# A nanobody interface with ribonuclease VapC

The target is the bacterial ribonuclease VapC: MCKRREEGPEKVILVDTDVLIWVLRGREDIVRRFEEALEEKEGFVFITPVQEAEIFAGARKGEESLINSFLSSLKNIPIDSESGSRAGEYLAKYGKSHGTTLADAFVAAVASVNGLKLWTLNRKHFPMLKREDFFS

The starting nanobody, numbered sequentially along its chain, is: QVQLQESGGGLVEAGGSLRLSCLGSGLTRMIYEYGWFRQAPGKEREFVASIDVNSGSTNYADSVKGRFTISRDNAKNTVYLQMSSLKPEDTAVYYCAGELFTPRTVWGQGTQVTVSS

Folding the sequences together gives this model.
Amino acid sequence: MCKRREEGPEKVILVDTDVLIWVLRGREDIVRRFEEALEEKEGFVFITPVQEAEIFAGARKGEESLINSFLSSLKNIPIDSESGSRAGEYLAKYGKSHGTTLADAFVAAVASVNGLKLWTLNRKHFPMLKREDFFS
Amino acid sequence: QVQLQESGGGLVEAGGSLRLSCLGSGLTRMIYEYGWFRQAPGKEREFVASIDVNSGSTNYADSVKGRFTISRDNAKNTVYLQMSSLKPEDTAVYYCAGELFTPRTVWGQGTQVTVSS
Repeated sequence: MCKRREEGPEKVILVDTDVLIWVLRGREDIVRRFEEALEEKEGFVFITPVQEAEIFAGARKGEESLINSFLSSLKNIPIDSESGSRAGEYLAKYGKSHGTTLADAFVAAVASVNGLKLWTLNRKHFPMLKREDFFS
Repeated sequence: QVQLQESGGGLVEAGGSLRLSCLGSGLTRMIYEYGWFRQAPGKEREFVASIDVNSGSTNYADSVKGRFTISRDNAKNTVYLQMSSLKPEDTAVYYCAGELFTPRTVWGQGTQVTVSS
């Protein structure tokens, strides 16, 4: 019987809005890393409705087709009741002390509930996550 | 990596038809729009037709409207240019282009179309 290797979810990542914006702006190091993630045979690149909302809120005139195609290339994880409760706990604990927004709390909650590594350029907004919970 | 390869060019008599194909390979899901362009000797590359991946919406240069049709077969990762009622002035190297949301344009190597009178 083949045992499954004990590996973290390096192939399955949740991507924060700041990274997604840099992909759309063509920053070479981030684009290369993003393309590598998309090419992983069993890898998946996830977002939540939070990132979708933030991307559309910042959309420039005429970018709708480009943004729709970009977001369609990603998997979107619905926010459920468990993620909502977890986000509430995070916001209560870290909202004042670390400036954790409701949006950040939801992103962290989805990552935690689903066992995903979070790719962000702003780790200070995610005090509820440990170093190993981030995608490097 | 995204690559595009054109095929289907050749010599054809005026009034004839050709279908060009553009086969995409690699990470083609990053392409949000395909286009056909052409370049005649001594001229600048000019737009011919485009198709939006998500909506299927098409655009054409005035010089080819009613004669050329762009289409896409998603299952085959292939974009086509059906050319009809060809004229000697359609003689050019035809290029396929893909617009990526990372953002950059990927070009094929081109395929020669020659229309004899």

All structures and binding effects here are computed, so however reasonable they look, none is a measurement.

## CDR contacts around target V31, L66 and S69

Step 1 makes the binder mutations Y32F and T102E. Y32 in CDR1 rests against target L66, and T102 in CDR3 against target V31. Predicted affinity is far lower, so the starting design remains the baseline. The variant has no reliable placement on the target. A charged glutamate may suit nonpolar V31 poorly, though the lost tyrosine hydroxyl could also matter.

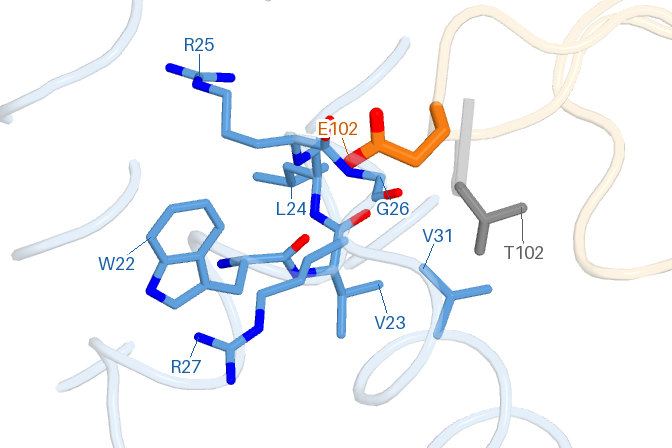
T102E near target V23, G26 and V31, with the old side chain gray, the new one orange and target residues blue. Here and below, any dashes link polar atoms that lie close in one sampled model; the description keeps to bonds found in a majority of the models.

Step 2 pairs M30I with N54Y. M30 lies against target E35 and L38, while N54 in CDR2 hydrogen-bonds to target S69. Computed binding goes up, and this becomes the baseline. I30 keeps only the E35 contact, and Y54 leans on target N68. In CDR3, T102 gains target F34 and E35, and P103 gains target L24. The broad tyrosine ring and closer CDR3 fit may outweigh the lost hydrogen bond, but neither mutation can be credited alone.

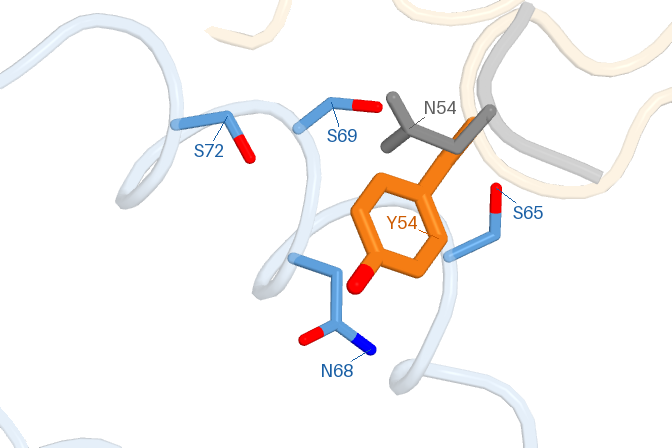
N54Y beside target S65, N68, S69 and S72.

Step 3 introduces Y54T and F101L. Y54 covers target N68, and F101 in CDR3 nestles among target F34, L66, S69, F70 and S73. The variant is expected to be a much weaker binder, and its position on the target is uncertain. Both mutations replace a ring with something smaller, and leucine probably underfills the largely hydrophobic patch around target F34 and F70.

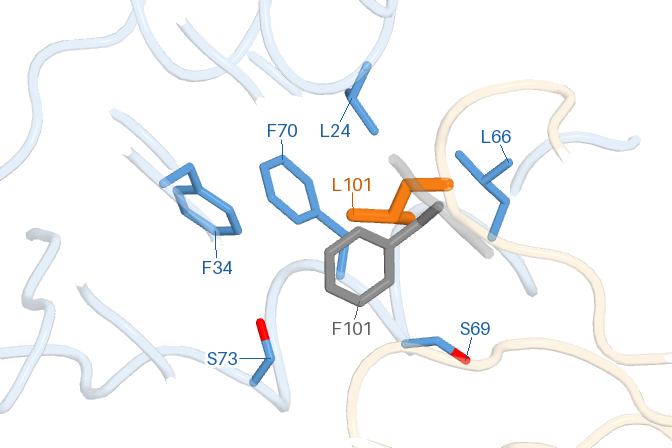
F101L among target F34, L66, S69, F70 and S73.

Step 4 changes two CDR3 neighbors, with T102S and P103K. In the baseline, T102 touches target V31, F34 and E35 and hydrogen-bonds to E35, while P103 lies along target L24, R25 and G26. The pair is predicted to destabilize the complex severely. No dependable binding mode emerges. Serine lacks threonine's methyl group, and lysine may loosen the loop while bringing a positive charge near target R25.

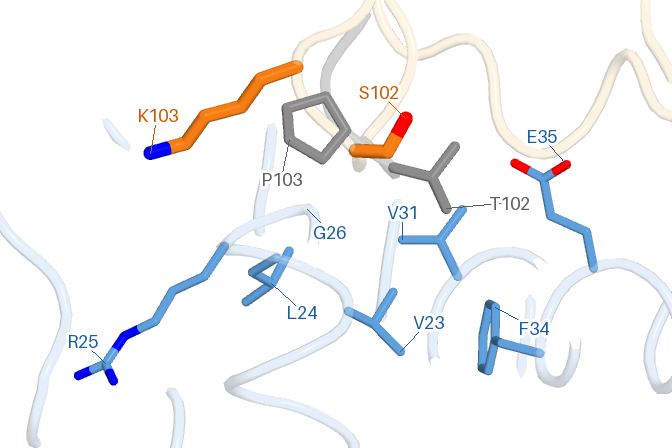
T102S and P103K near target L24, R25, G26, V31 and E35.

## CDR1 and CDR2 around target L38 and N68

Step 5 combines R29N with the reversion Y54N. R29 lies against target L38 and hydrogen-bonds to its backbone, and Y54 rests on target N68. Predicted affinity is lower. N29 only grazes target S73, while N54 recovers its hydrogen bond to target S69. That bond apparently cannot make up for losing both the long side chain and the ring.

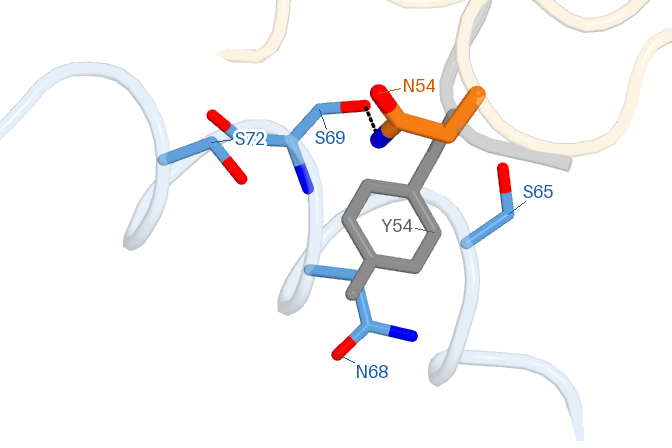
Y54N beside target S65, N68, S69 and S72.

Step 6 tries I30Y with F101L. I30 contacts target E35, and F101 occupies the patch lined by target F34, L66 and F70. Computed binding drops sharply, leaving no trustworthy model of the complex. Tyrosine may be too bulky at position 30, but the leucine shared with step 3 is also a suspect.

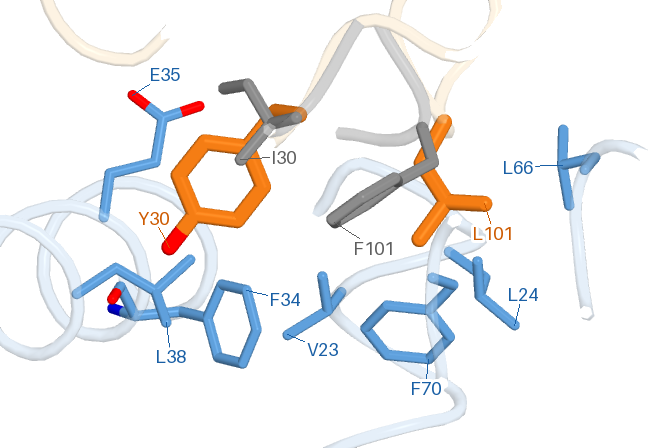
F101L and I30Y near target F34, E35, L38, L66 and F70.

In step 7, Y32N and Y54A replace the tyrosines that meet target L66 and N68, respectively. A far weaker binder is expected. Its contacts cannot be assigned with confidence, but the two small side chains probably leave much of this helix face uncovered.

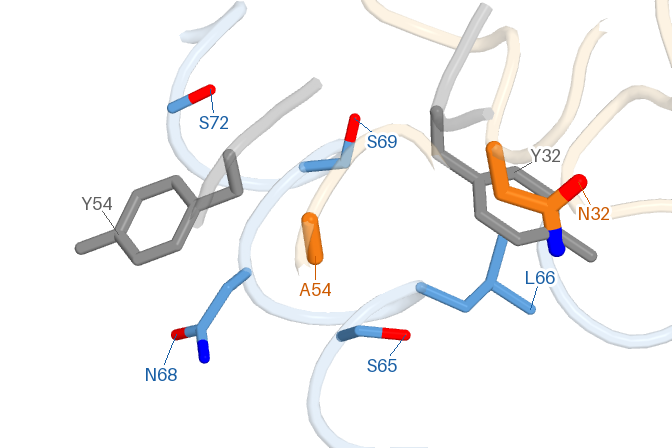
Y54A and Y32N by target S65, L66, N68 and S69.

Step 8 alters CDR1 with L27I and R29Y. L27 spans target E35, L38 and E39, and R29 bonds to the backbone of target L38. Predicted affinity is much lower, and the nanobody finds no well-defined position. Isoleucine branches closer to the backbone than leucine and may fit less well, while a rigid tyrosine may not follow arginine's path.

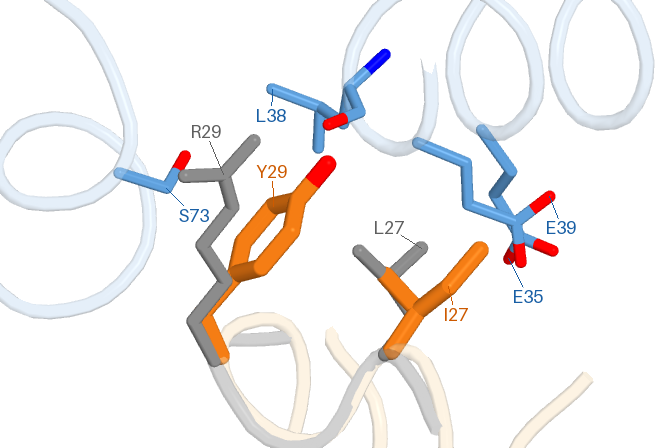
R29Y and L27I near target E35, L38, E39 and S73.

Step 9 makes D52T and Y54F in CDR2. D52 hydrogen-bonds to target S65, and Y54 sits against target N68. These mutations are predicted to destabilize the complex greatly. No credible arrangement is available to explain why. Threonine's branch could crowd the loop, or the tyrosine hydroxyl could matter on this polar surface.

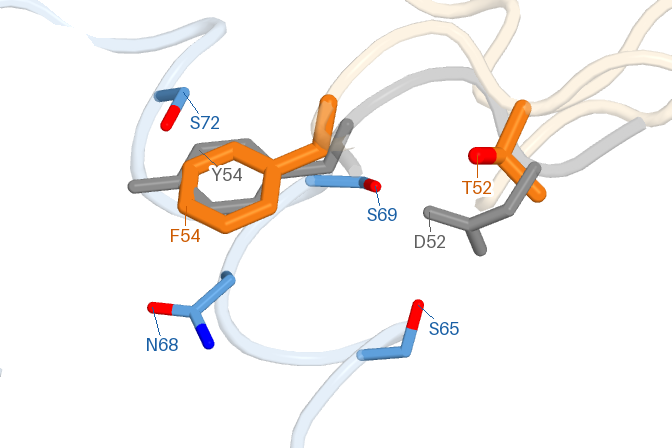
Y54F and D52T beside target S65, N68, S69 and S72.

Step 10 brings in R29K and D52S. The outgoing arginine and aspartate hydrogen-bond to the target's L38 backbone and to its S65, respectively. This variant is expected to be a stronger binder and takes over as the baseline. K29 still lies against L38 but lacks the backbone bond, and S52 keeps the bond to S65. These contacts do not explain the gain, though a neutral serine may be easier to bury than a charged aspartate.

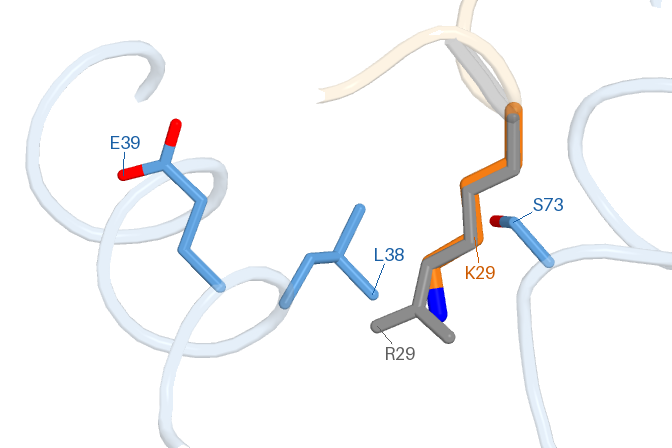
R29K near target L38, E39 and S73.

## CDR3 and its flanking loops around target F34 and S73

Step 11 introduces Y54R and T102D. Y54 rests on target N68, and T102 touches target V31 and F34 while bonding to target E35. Computed binding goes down steeply, with no convincing fit to the target. Aspartate would put a negative charge beside E35, which echoes the glutamate of step 1, although arginine at position 54 may contribute.

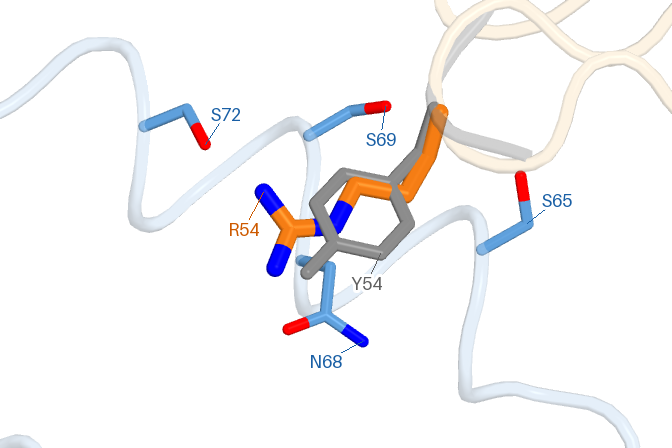
Y54R beside target S65, N68, S69 and S72.

Step 12 combines Y32F, at the contact with target L66, and T102V, at the contact with target V31, F34 and E35. Predicted affinity is far lower, and the bound arrangement is unresolved. Each mutation roughly preserves shape but removes a hydroxyl. Valine cannot make threonine's hydrogen bond to E35, which is a plausible cause, but Y32F was also present in step 1 and may share the blame.

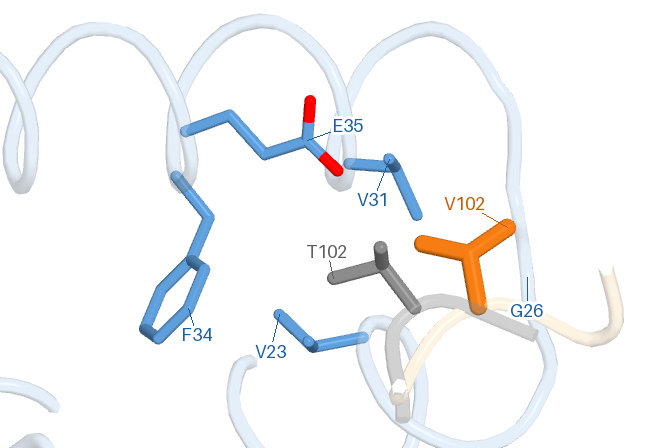
T102V near target V31, F34 and E35.

Step 13 makes E33K and F101Y. Binder E33 has no persistent target contact, whereas F101 meets target F34, L66, S69, F70 and S73. The pair is predicted to stabilize the complex and enters the baseline. Y101 keeps those contacts, reaches target V23 and hydrogen-bonds to S73. K29 now rests on S73 and bonds to its backbone, while S52 loses its bond to target S65. Tyrosine seems to suit a hydrophobic patch with a polar rim. K33 makes no lasting contact either, but its reversed charge could act indirectly.

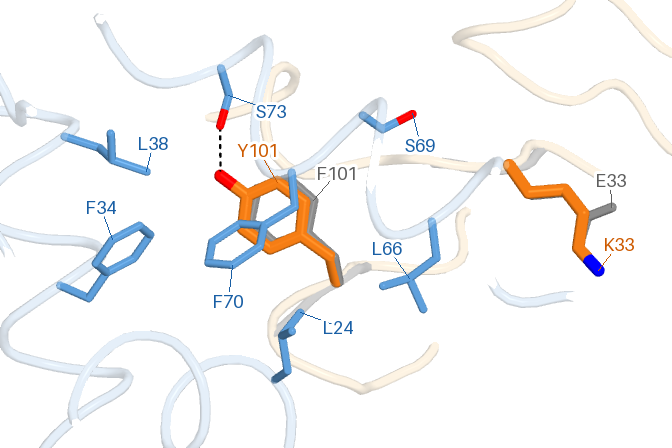
F101Y and E33K with target F34, L66, S69, F70 and S73.

Step 14 places leucine at two sites, with I30L and Y101L. I30 touches target E35, and Y101 fills the patch around target F34 and F70 while bonding to target S73. The result is expected to be a much weaker binder, and its modelled placement is unreliable. Leucine offers neither ring nor hydroxyl. Its poor showing with different partner mutations suggests that position 101 needs an aromatic side chain.

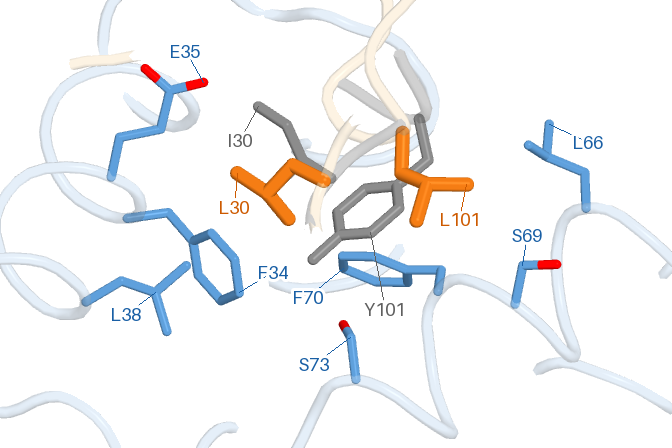
Y101L and I30L near target F34, E35, L66, F70 and S73.

Step 15 pairs K29S with Y54N. K29 lies on target S73 and bonds to its backbone, and Y54 covers target N68. Computed binding goes down. S29 merely brushes S73, while N54 still contacts N68. As in step 5, a short residue at position 29 probably lacks reach, but both steps also remove the ring at 54, so the effects cannot be separated.

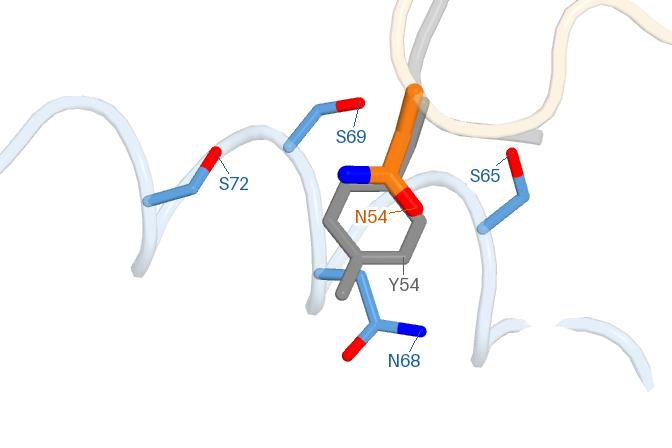
Y54N with target S65, N68, S69 and S72.

Step 16 makes Y32D and S52G. Y32 rests against target L66, and S52 has only a faint contact with target S65. Predicted affinity is much lower, and no clear binding geometry emerges. Aspartate is likely a poor partner for hydrophobic L66, and glycine may make CDR2 too flexible.

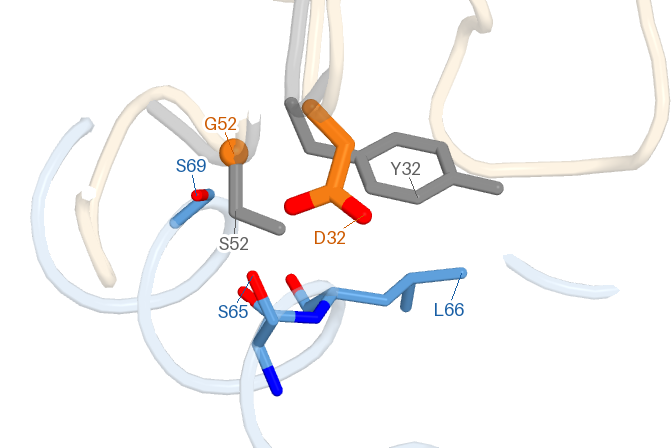
Y32D and S52G near target S65, L66 and S69.

## The whole interface

The best design comes from step 13 and carries R29K, M30I, E33K, D52S, N54Y and F101Y. Its interface is modelled with confidence, and its predicted affinity is far higher than that of the starting nanobody.

Its sequence is: QVQLQESGGGLVEAGGSLRLSCLGSGLTKIIYKYGWFRQAPGKEREFVASISVYSGSTNYADSVKGRFTISRDNAKNTVYLQMSSLKPEDTAVYYCAGELYTPRTVWGQGTQVTVSS

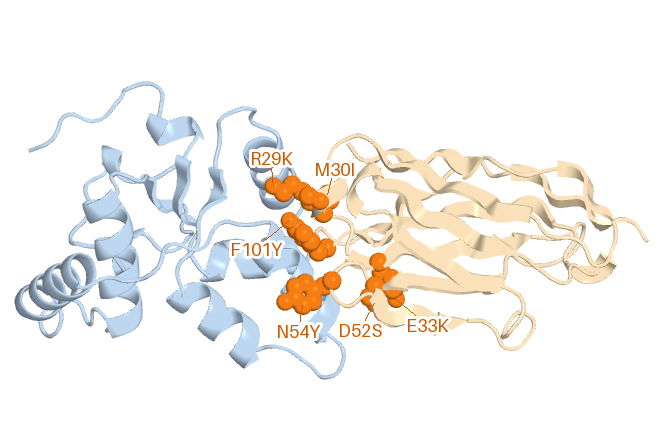
The final complex, with the target pale blue, the binder pale orange and side chains that differ from the start as orange spheres.

## What the target wants from a binder

Because mutations came in pairs, the preferences at single positions are inferences. The predictions favor an aromatic residue at binder position 101, with tyrosine both filling the patch at target F34, L66 and F70 and bonding to S73. Beside it they favor T102, whose methyl and hydroxyl suit target V31 and E35, and P103 against target L24 through G26. Binder R104 keeps a salt bridge to target E35, and the Q1 backbone bonds to target E39, though neither was varied.

In CDR1, the predictions favor L27 against target E35, L38 and E39, a long basic residue at 29, isoleucine at 30 and tyrosine at 32 against target L66. In CDR2, they favor a small polar serine at 52 and tyrosine at 54 over target N68.

The changes to avoid, on these predictions, are leucine at 101, an acidic residue at 102 and short side chains at 29, 32 or 54. Even modest swaps that remove a hydroxyl from 32, 54 or 102 appear only in variants with much lower predicted affinity.